The target was the cAMP-binding domain of CRP or a regulatory subunit of cAMP-dependent protein kinases, from Glycomyces.

Target sequence: MDRYTSAENLLTDEERESLLPLSHPVTYPGGSVLVREGDSSTFVLYLRSGHIKAETSNPRAIVYIYSPGKIVGELAAITSARRTADLVALNGVEADLIPGDVWLDFLLKNRRATLAMFEHLANRIVSKDLSRPESVTSTEHKIAKGLLRLVAAGMGKPVEDGLRISGVTQRDIGSLSGLSRESAAVVLRMLRESNTVSTGRGHLTIHDLGAIEKLAQRNGPAPLAR

Starting nanobody binder, numbered sequentially along the chain: QVQLVESGGGLVQAGGSLRLSCAASGYTSSISVMGWFRQAPGKEREGVAAMTSSTGIPLYADSVKGRFTISRDKGKNTVYLQMDSLKPEDTATYYCAAYLSGGGELPGWHWGQGTQVTVSS

Computed backbone of the complex, before any changes:
Amino acid sequence: MDRYTSAENLLTDEERESLLPLSHPVTYPGGSVLVREGDSSTFVLYLRSGHIKAETSNPRAIVYIYSPGKIVGELAAITSARRTADLVALNGVEADLIPGDVWLDFLLKNRRATLAMFEHLANRIVSKDLSRPESVTSTEHKIAKGLLRLVAAGMGKPVEDGLRISGVTQRDIGSLSGLSRESAAVVLRMLRESNTVSTGRGHLTIHDLGAIEKLAQRNGPAPLAR
Amino acid sequence: QVQLVESGGGLVQAGGSLRLSCAASGYTSSISVMGWFRQAPGKEREGVAAMTSSTGIPLYADSVKGRFTISRDKGKNTVYLQMDSLKPEDTATYYCAAYLSGGGELPGWHWGQGTQVTVSS
Repeated sequence: MDRYTSAENLLTDEERESLLPLSHPVTYPGGSVLVREGDSSTFVLYLRSGHIKAETSNPRAIVYIYSPGKIVGELAAITSARRTADLVALNGVEADLIPGDVWLDFLLKNRRATLAMFEHLANRIVSKDLSRPESVTSTEHKIAKGLLRLVAAGMGKPVEDGLRISGVTQRDIGSLSGLSRESAAVVLRMLRESNTVSTGRGHLTIHDLGAIEKLAQRNGPAPLAR
Repeated sequence: QVQLVESGGGLVQAGGSLRLSCAASGYTSSISVMGWFRQAPGKEREGVAAMTSSTGIPLYADSVKGRFTISRDKGKNTVYLQMDSLKPEDTATYYCAAYLSGGGELPGWHWGQGTQVTVSS
């Protein structure tokens, strides 16, 4: 289920225009930490380009990946609570920073945008429930689901030998897949040996998406690794 | 043998629109991704947009996000590229591509003949 990662922009052009004078353009190189879990900041970012991961530290898990056209950091702005995750740029990010009080006031005055934000958050909840593992799952299955989440976020760029995902480490893939570093490394090695994926500095290329999809859709598949 | 047939190219003024289509047939392998690459004279072929076949996820190059939209028909063997707000730098030969695996065809991208898109200033 991938409705929360659709390409559709959260804001209309008119809404974007109304916020622009109250926003501050910012850029971040890949790897930049924008906020840390526990911070008291409440600003949000309208993501113009690039991808941002939301990652908890205990346990370490990537809980969401933001795509262009989305509002980033919305939970702290809405709840006035501390940040619940680190926000880290996965690649080069261009965004508009909107102070939290400006964002909240905008939502209170714009019924369409408020409903869009509510639907966004509701879709995140629905997608999490449908993605939750309920029984024994192989490490192969978990890695495949993690890779498909990156593709669903729009991170796979078509290249001559497949779909290339940049700005993601093997550690990130493990964290996204709910696996230890060691288990993720074993599965990724086996996928490399079968030419299903390849890895390079700062990127992974999926050569055979169909094979990844089969691994992610199998109910209790036999593990590839011993 | 897989056949990828493009249509919809042409000459258009900057700021204009074109819609490309591509139909895939004659394959025995599964198609996991269909999409579009382009090649301008003297440049390397680059990916433009692609769509995953089973889940319909659109994937775009950064240079075309917000301007181009990939879609498909209900049969999933035809993909379309709606190109809006065209710029002279979009001038290229556009190739339909399909990533095949699991059958008689070699794994990898398979290509159409290409259709020319020319954007005049």

All structures and binding effects here were predicted by computation, and none was measured in an experiment.

The first design carried S101R in CDR3, where the serine only grazed target D208. The substitution was predicted to be deleterious. The model could not place the variant on the target with confidence, so no new contacts could be assigned. A long, charged side chain may have been hard to accommodate there, and the starting sequence remained the baseline.

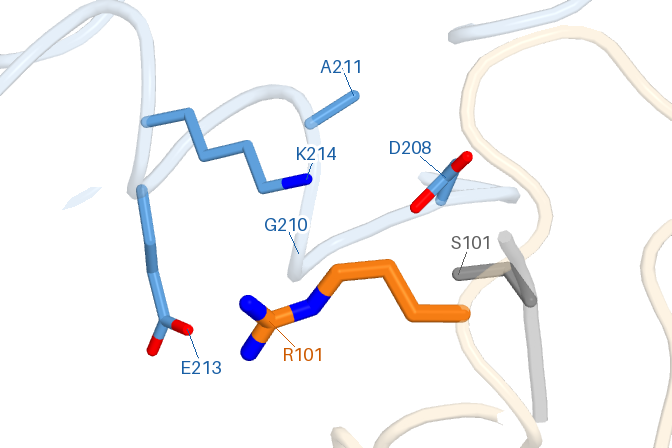
S101R laid onto the earlier design's pose, with the old side chain in gray, the new one in orange and target D208, G210, A211, E213 and K214 in blue. Here and below, any dashes link polar atoms that lie close in one sampled model; the text goes by what most predictions agree on, which may be fewer bonds.

The next design combined V33A in CDR1 with L106R in CDR3. V33 had rested against target L163, while L106 had no consistent contact. By the model, this design was more likely to bind, and it became the baseline. A33 brushed target L209, and R106 still had no lasting partner. Binder S32 gained a hydrogen bond to target E213, and binder F37 met target E160. Binder Y99 lost its packing against target H207 but added a hydrogen bond to the backbone of D208. The smaller residue at 33 may have let its neighbors settle differently, although neither substitution was tested alone.

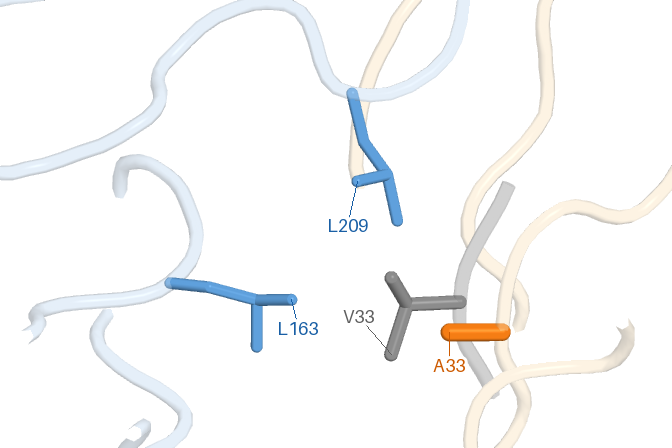
V33A shown with target L163 and L209.

In CDR2, L59W replaced a leucine that touched target V151, G154, G156 and L163. The change was predicted to be beneficial and was carried forward. The tryptophan lay along target G154, M155, G156, K157 and P158, where a loop runs into a strand. Binder I57 gained a backbone-to-backbone hydrogen bond with target A152 and contacts with A153 and G154, while binder F37 lost target E160. Glycines leave the main chain exposed, and a broad, flat indole probably covered this surface better than a branched leucine.

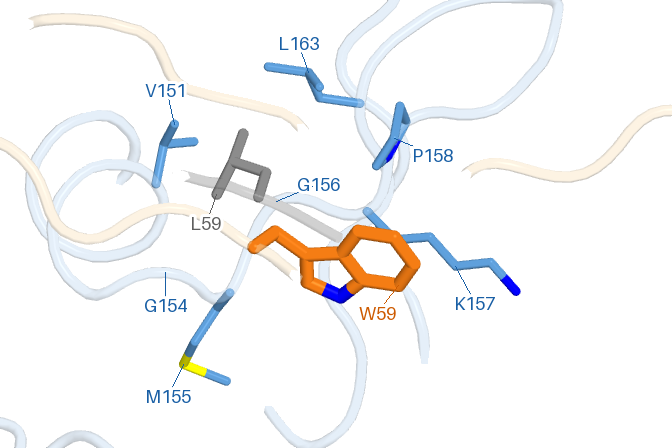
L59W shown with target V151, G154 through P158, and L163.

Two CDR2 substitutions, T52L and I57K, were then made together. T52 had leaned on target V151. I57 had contacted target S67, A153 and G154, with backbone hydrogen bonds to A152 and G154. The model rated the pair less likely to bind, and it was set aside. L52 still met V151, but K57 kept only a glancing contact with A152. Binder W59 lost target G156, although binder P107 and W109 reached target D208 and G162, respectively. The loss of the backbone pairing at 57 was a plausible cause, but the larger residue at 52 could also have contributed.

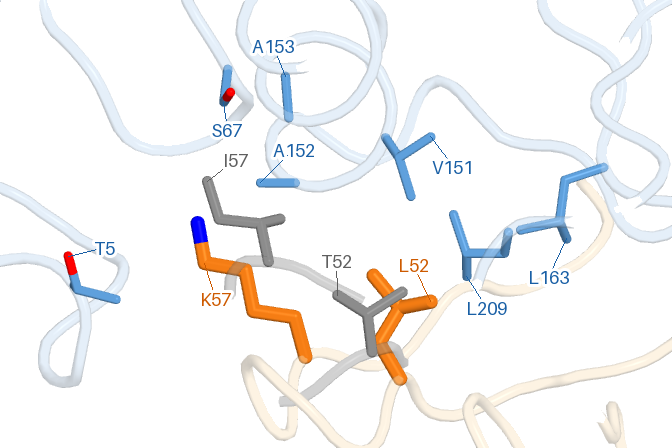
I57K and T52L shown with target T5, S67, V151, A152, A153, L163 and L209.

Another design joined W59L to S101E. The tryptophan had spanned target G154 through P158, and the serine had lightly touched target G210 and E213. This combination was predicted to be strongly deleterious and was not kept. The binder shifted on the target, L59 returned to its earlier partners, and I57 lost its backbone bond to target A152 and its contacts with A153 and G154. E101 met target G210 and formed a salt bridge with K214, but also sat near the like-charged E213. Charge repulsion and the loss of the indole may both have outweighed that salt bridge.

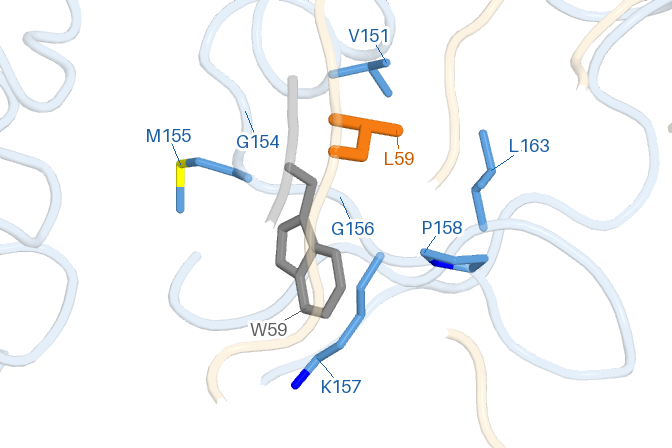
W59L shown with target V151, G154 through P158, and L163.

Y99F removed a single hydroxyl group from CDR3. The tyrosine had hydrogen-bonded to the backbone of target H207, D208 and L209 and had lain against L209. A large benefit was predicted, and this design became the baseline. Without those hydrogen bonds, the ring nestled among target G162, L163, H207, D208 and L209. Binder P107 also gained contact with target D208, and binder W109 with target G162. Burying a hydroxyl means stripping away its water and meeting strict bonding geometry, so the plain ring was probably freer to settle between the two target leucines.

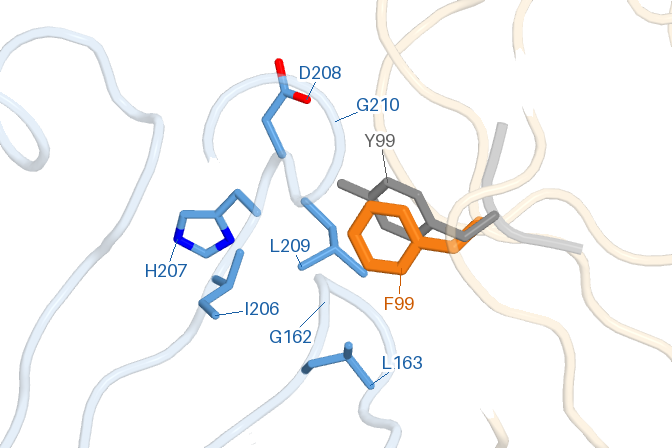
Y99F shown with target G162, L163 and I206 through G210.

T52S in CDR2 was next paired with S101V in CDR3. T52 had made only faint contact with target V151, and S101 had sat against target G210. The resulting design was far less likely to bind, by the model, and the baseline stood. No reliable binding geometry emerged, so the contacts could not show which substitution was responsible.

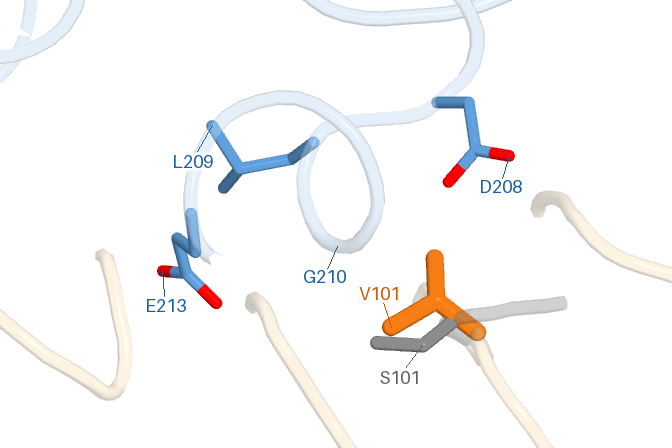
S101V shown with target D208, L209, G210 and E213.

S101V was then made alone, again replacing the serine beside target G210. It was predicted to be strongly deleterious and was discarded. The valine still touched G210, and binder I57 gained a backbone hydrogen bond with target G154, but binder F99 lost target L163, H207 and D208. Valine was thus sufficient for a large predicted loss without T52S. Its branched side chain probably held CDR3 away from the target helix, partly unseating the phenylalanine.

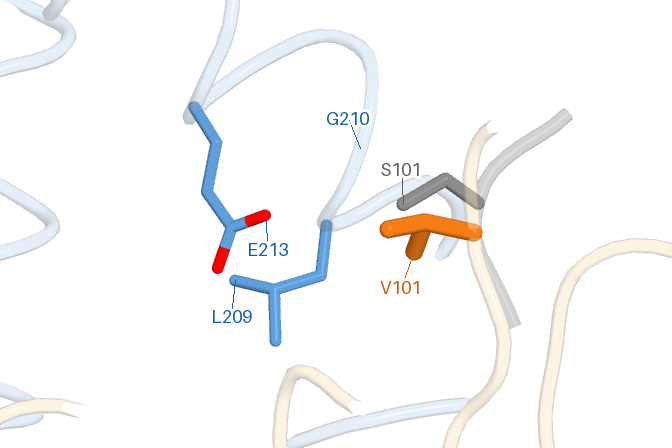
S101V shown with target L209, G210 and E213.

A further design brought together S53N in CDR2 and S101L in CDR3. The two serines had, respectively, skimmed target E213 and abutted target G210. The model judged this pair much less likely to bind, and neither substitution was retained. The complex was too uncertain for its contacts to be read. Crowding by leucine would fit the earlier results at 101, though a cost from the asparagine could not be excluded.

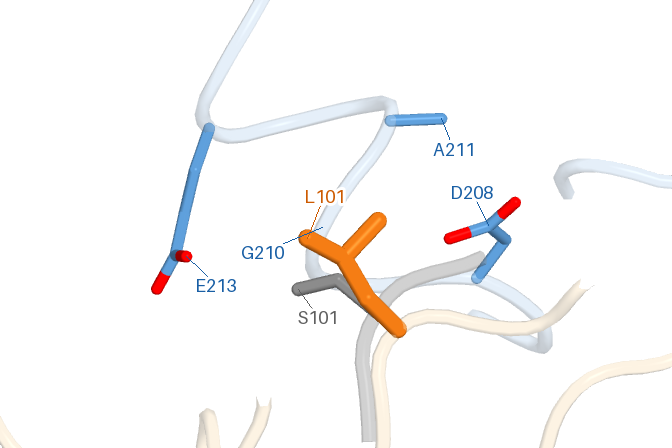
S101L shown with target D208, G210, A211 and E213.

W59V exchanged the CDR2 tryptophan, which in this baseline covered target G156, K157 and P158. The predicted effect was deleterious, so tryptophan stayed. Valine touched target G154, G156 and K157 but did not reach P158. Binder T55 picked up target A152, while binder I57 lost its backbone bond to that residue and its contacts with A153 and G154. The same losses had accompanied the return to leucine, suggesting that the large ring also helped position the rest of CDR2.

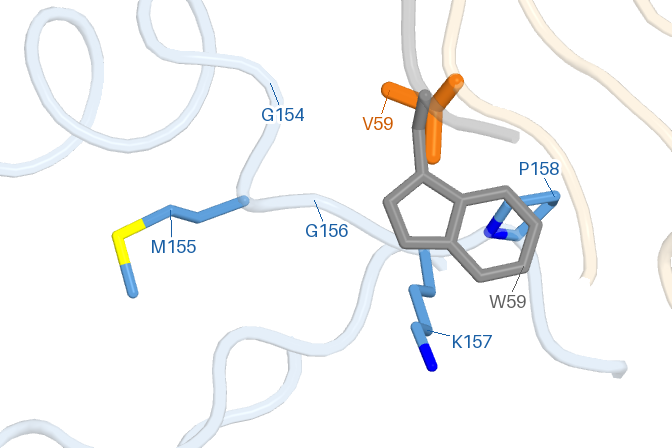
W59V shown with target G154 through P158.

S32T in CDR1 was combined with T52Y in CDR2. S32 had contacted target L209 and hydrogen-bonded to E213, whereas T52 had only just reached target V151. Together the substitutions were predicted to be deleterious, leaving the baseline unchanged. T32 kept L209 but lost the bond to E213. Y52 pressed against target V151 and L163 and hydrogen-bonded to the backbone of G156. The lost bond at 32 or the added bulk at 52 may have offset these gains, but the two effects were not separated.

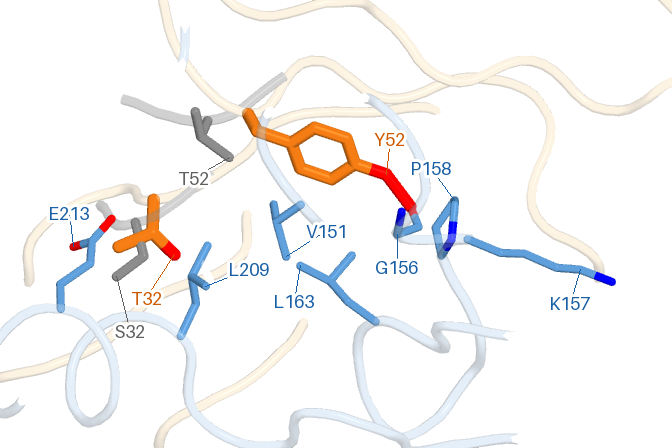
T52Y and S32T shown with target V151, G156, K157, P158, L163, L209 and E213.

I57T altered the CDR2 residue that paired its backbone with target A152 and lay against A153 and G154. This substitution was predicted to be neutral and was not adopted. Threonine preserved all those interactions, added contact with target S67 and hydrogen-bonded to the backbone of target A7. Both residues branch at the beta carbon, so that shape and the backbone pairing may have mattered more than polarity.

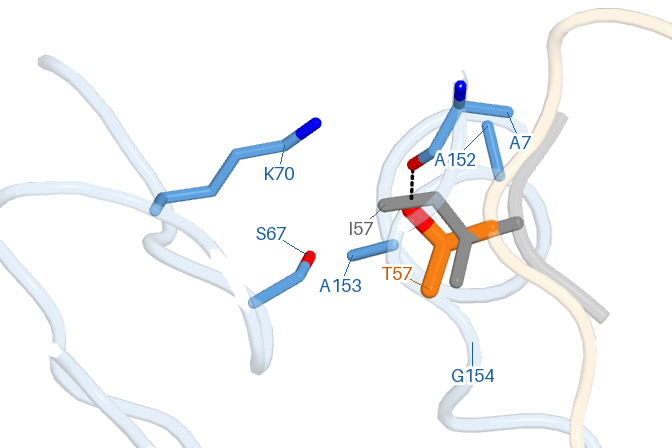
I57T shown with target A7, S67, K70, A152, A153 and G154.

With S101A, the CDR3 serine next to target G210 lost its hydroxyl. The design was about as likely to bind as the baseline, by the model, and serine was retained. Alanine made only light contact with G210. Its tolerance suggested that the hydroxyl was dispensable and that small size was the main requirement, since every design with a larger residue here had fared worse.

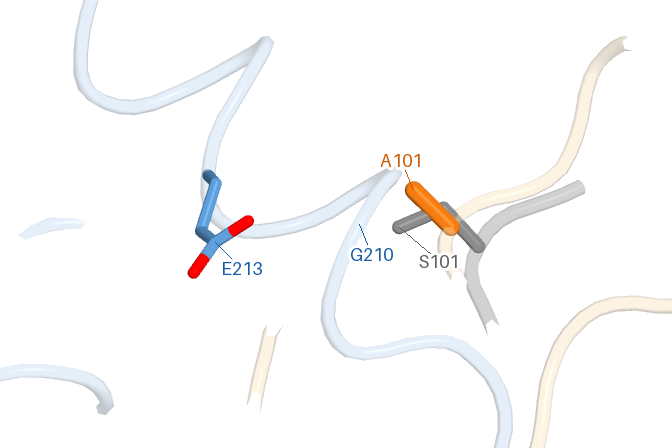
S101A shown with target G210 and E213.

T55I changed a CDR2 threonine that had no persistent contact with the target. The prediction was neutral, and the baseline was kept. Isoleucine just reached target A152, probably burying too little surface at this edge of the interface to matter.

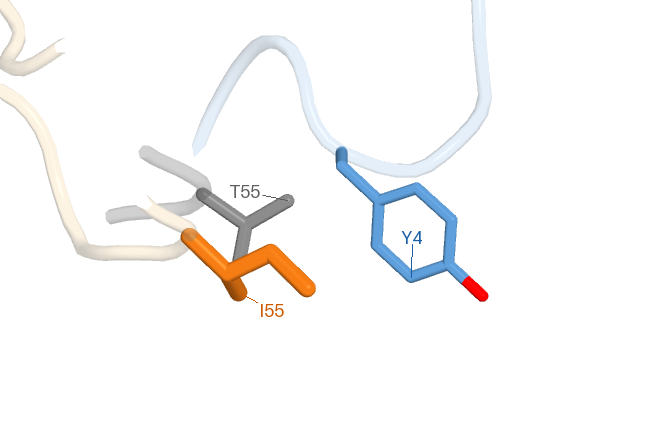
T55I shown with target Y4.

The best design overall carried V33A, L59W, Y99F and L106R. By the model, it was far more likely to bind than the starting nanobody, and its interface was predicted with confidence.

Final sequence: QVQLVESGGGLVQAGGSLRLSCAASGYTSSISAMGWFRQAPGKEREGVAAMTSSTGIPWYADSVKGRFTISRDKGKNTVYLQMDSLKPEDTATYYCAAFLSGGGERPGWHWGQGTQVTVSS

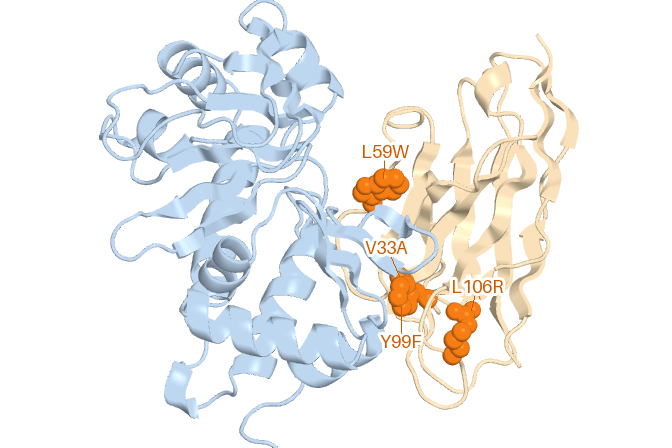
The whole final complex, with the target in pale blue, the binder in pale orange and the side chains that differ from the start as orange spheres.

The predictions favored two aromatic anchors on the binder: phenylalanine rather than tyrosine at 99, between target L163 and L209, and tryptophan rather than a smaller aliphatic residue at 59, across target G156 to P158. They also favored serine or alanine at 101, facing target G210, and isoleucine or threonine at 57, with its backbone paired to target A152. A33 and R106 were supported only as a pair.

Around these positions, binder S32 hydrogen-bonded to target E213, binder R45 formed a salt bridge with target E160, and binder F37, A50 and W109 gathered around target P158, with W109 also bonding to the backbone of V159 and G162. Of these, only S32 was ever varied.

The clearest thing to avoid was a larger side chain at 101. Lysine at 57, threonine at 32, asparagine at 53 and replacements at 52 were also disfavored, though only in combinations. Overall, the model preferred close-fitting rings with small residues nearby, and an added hydrogen bond or salt bridge did not ensure better predicted binding.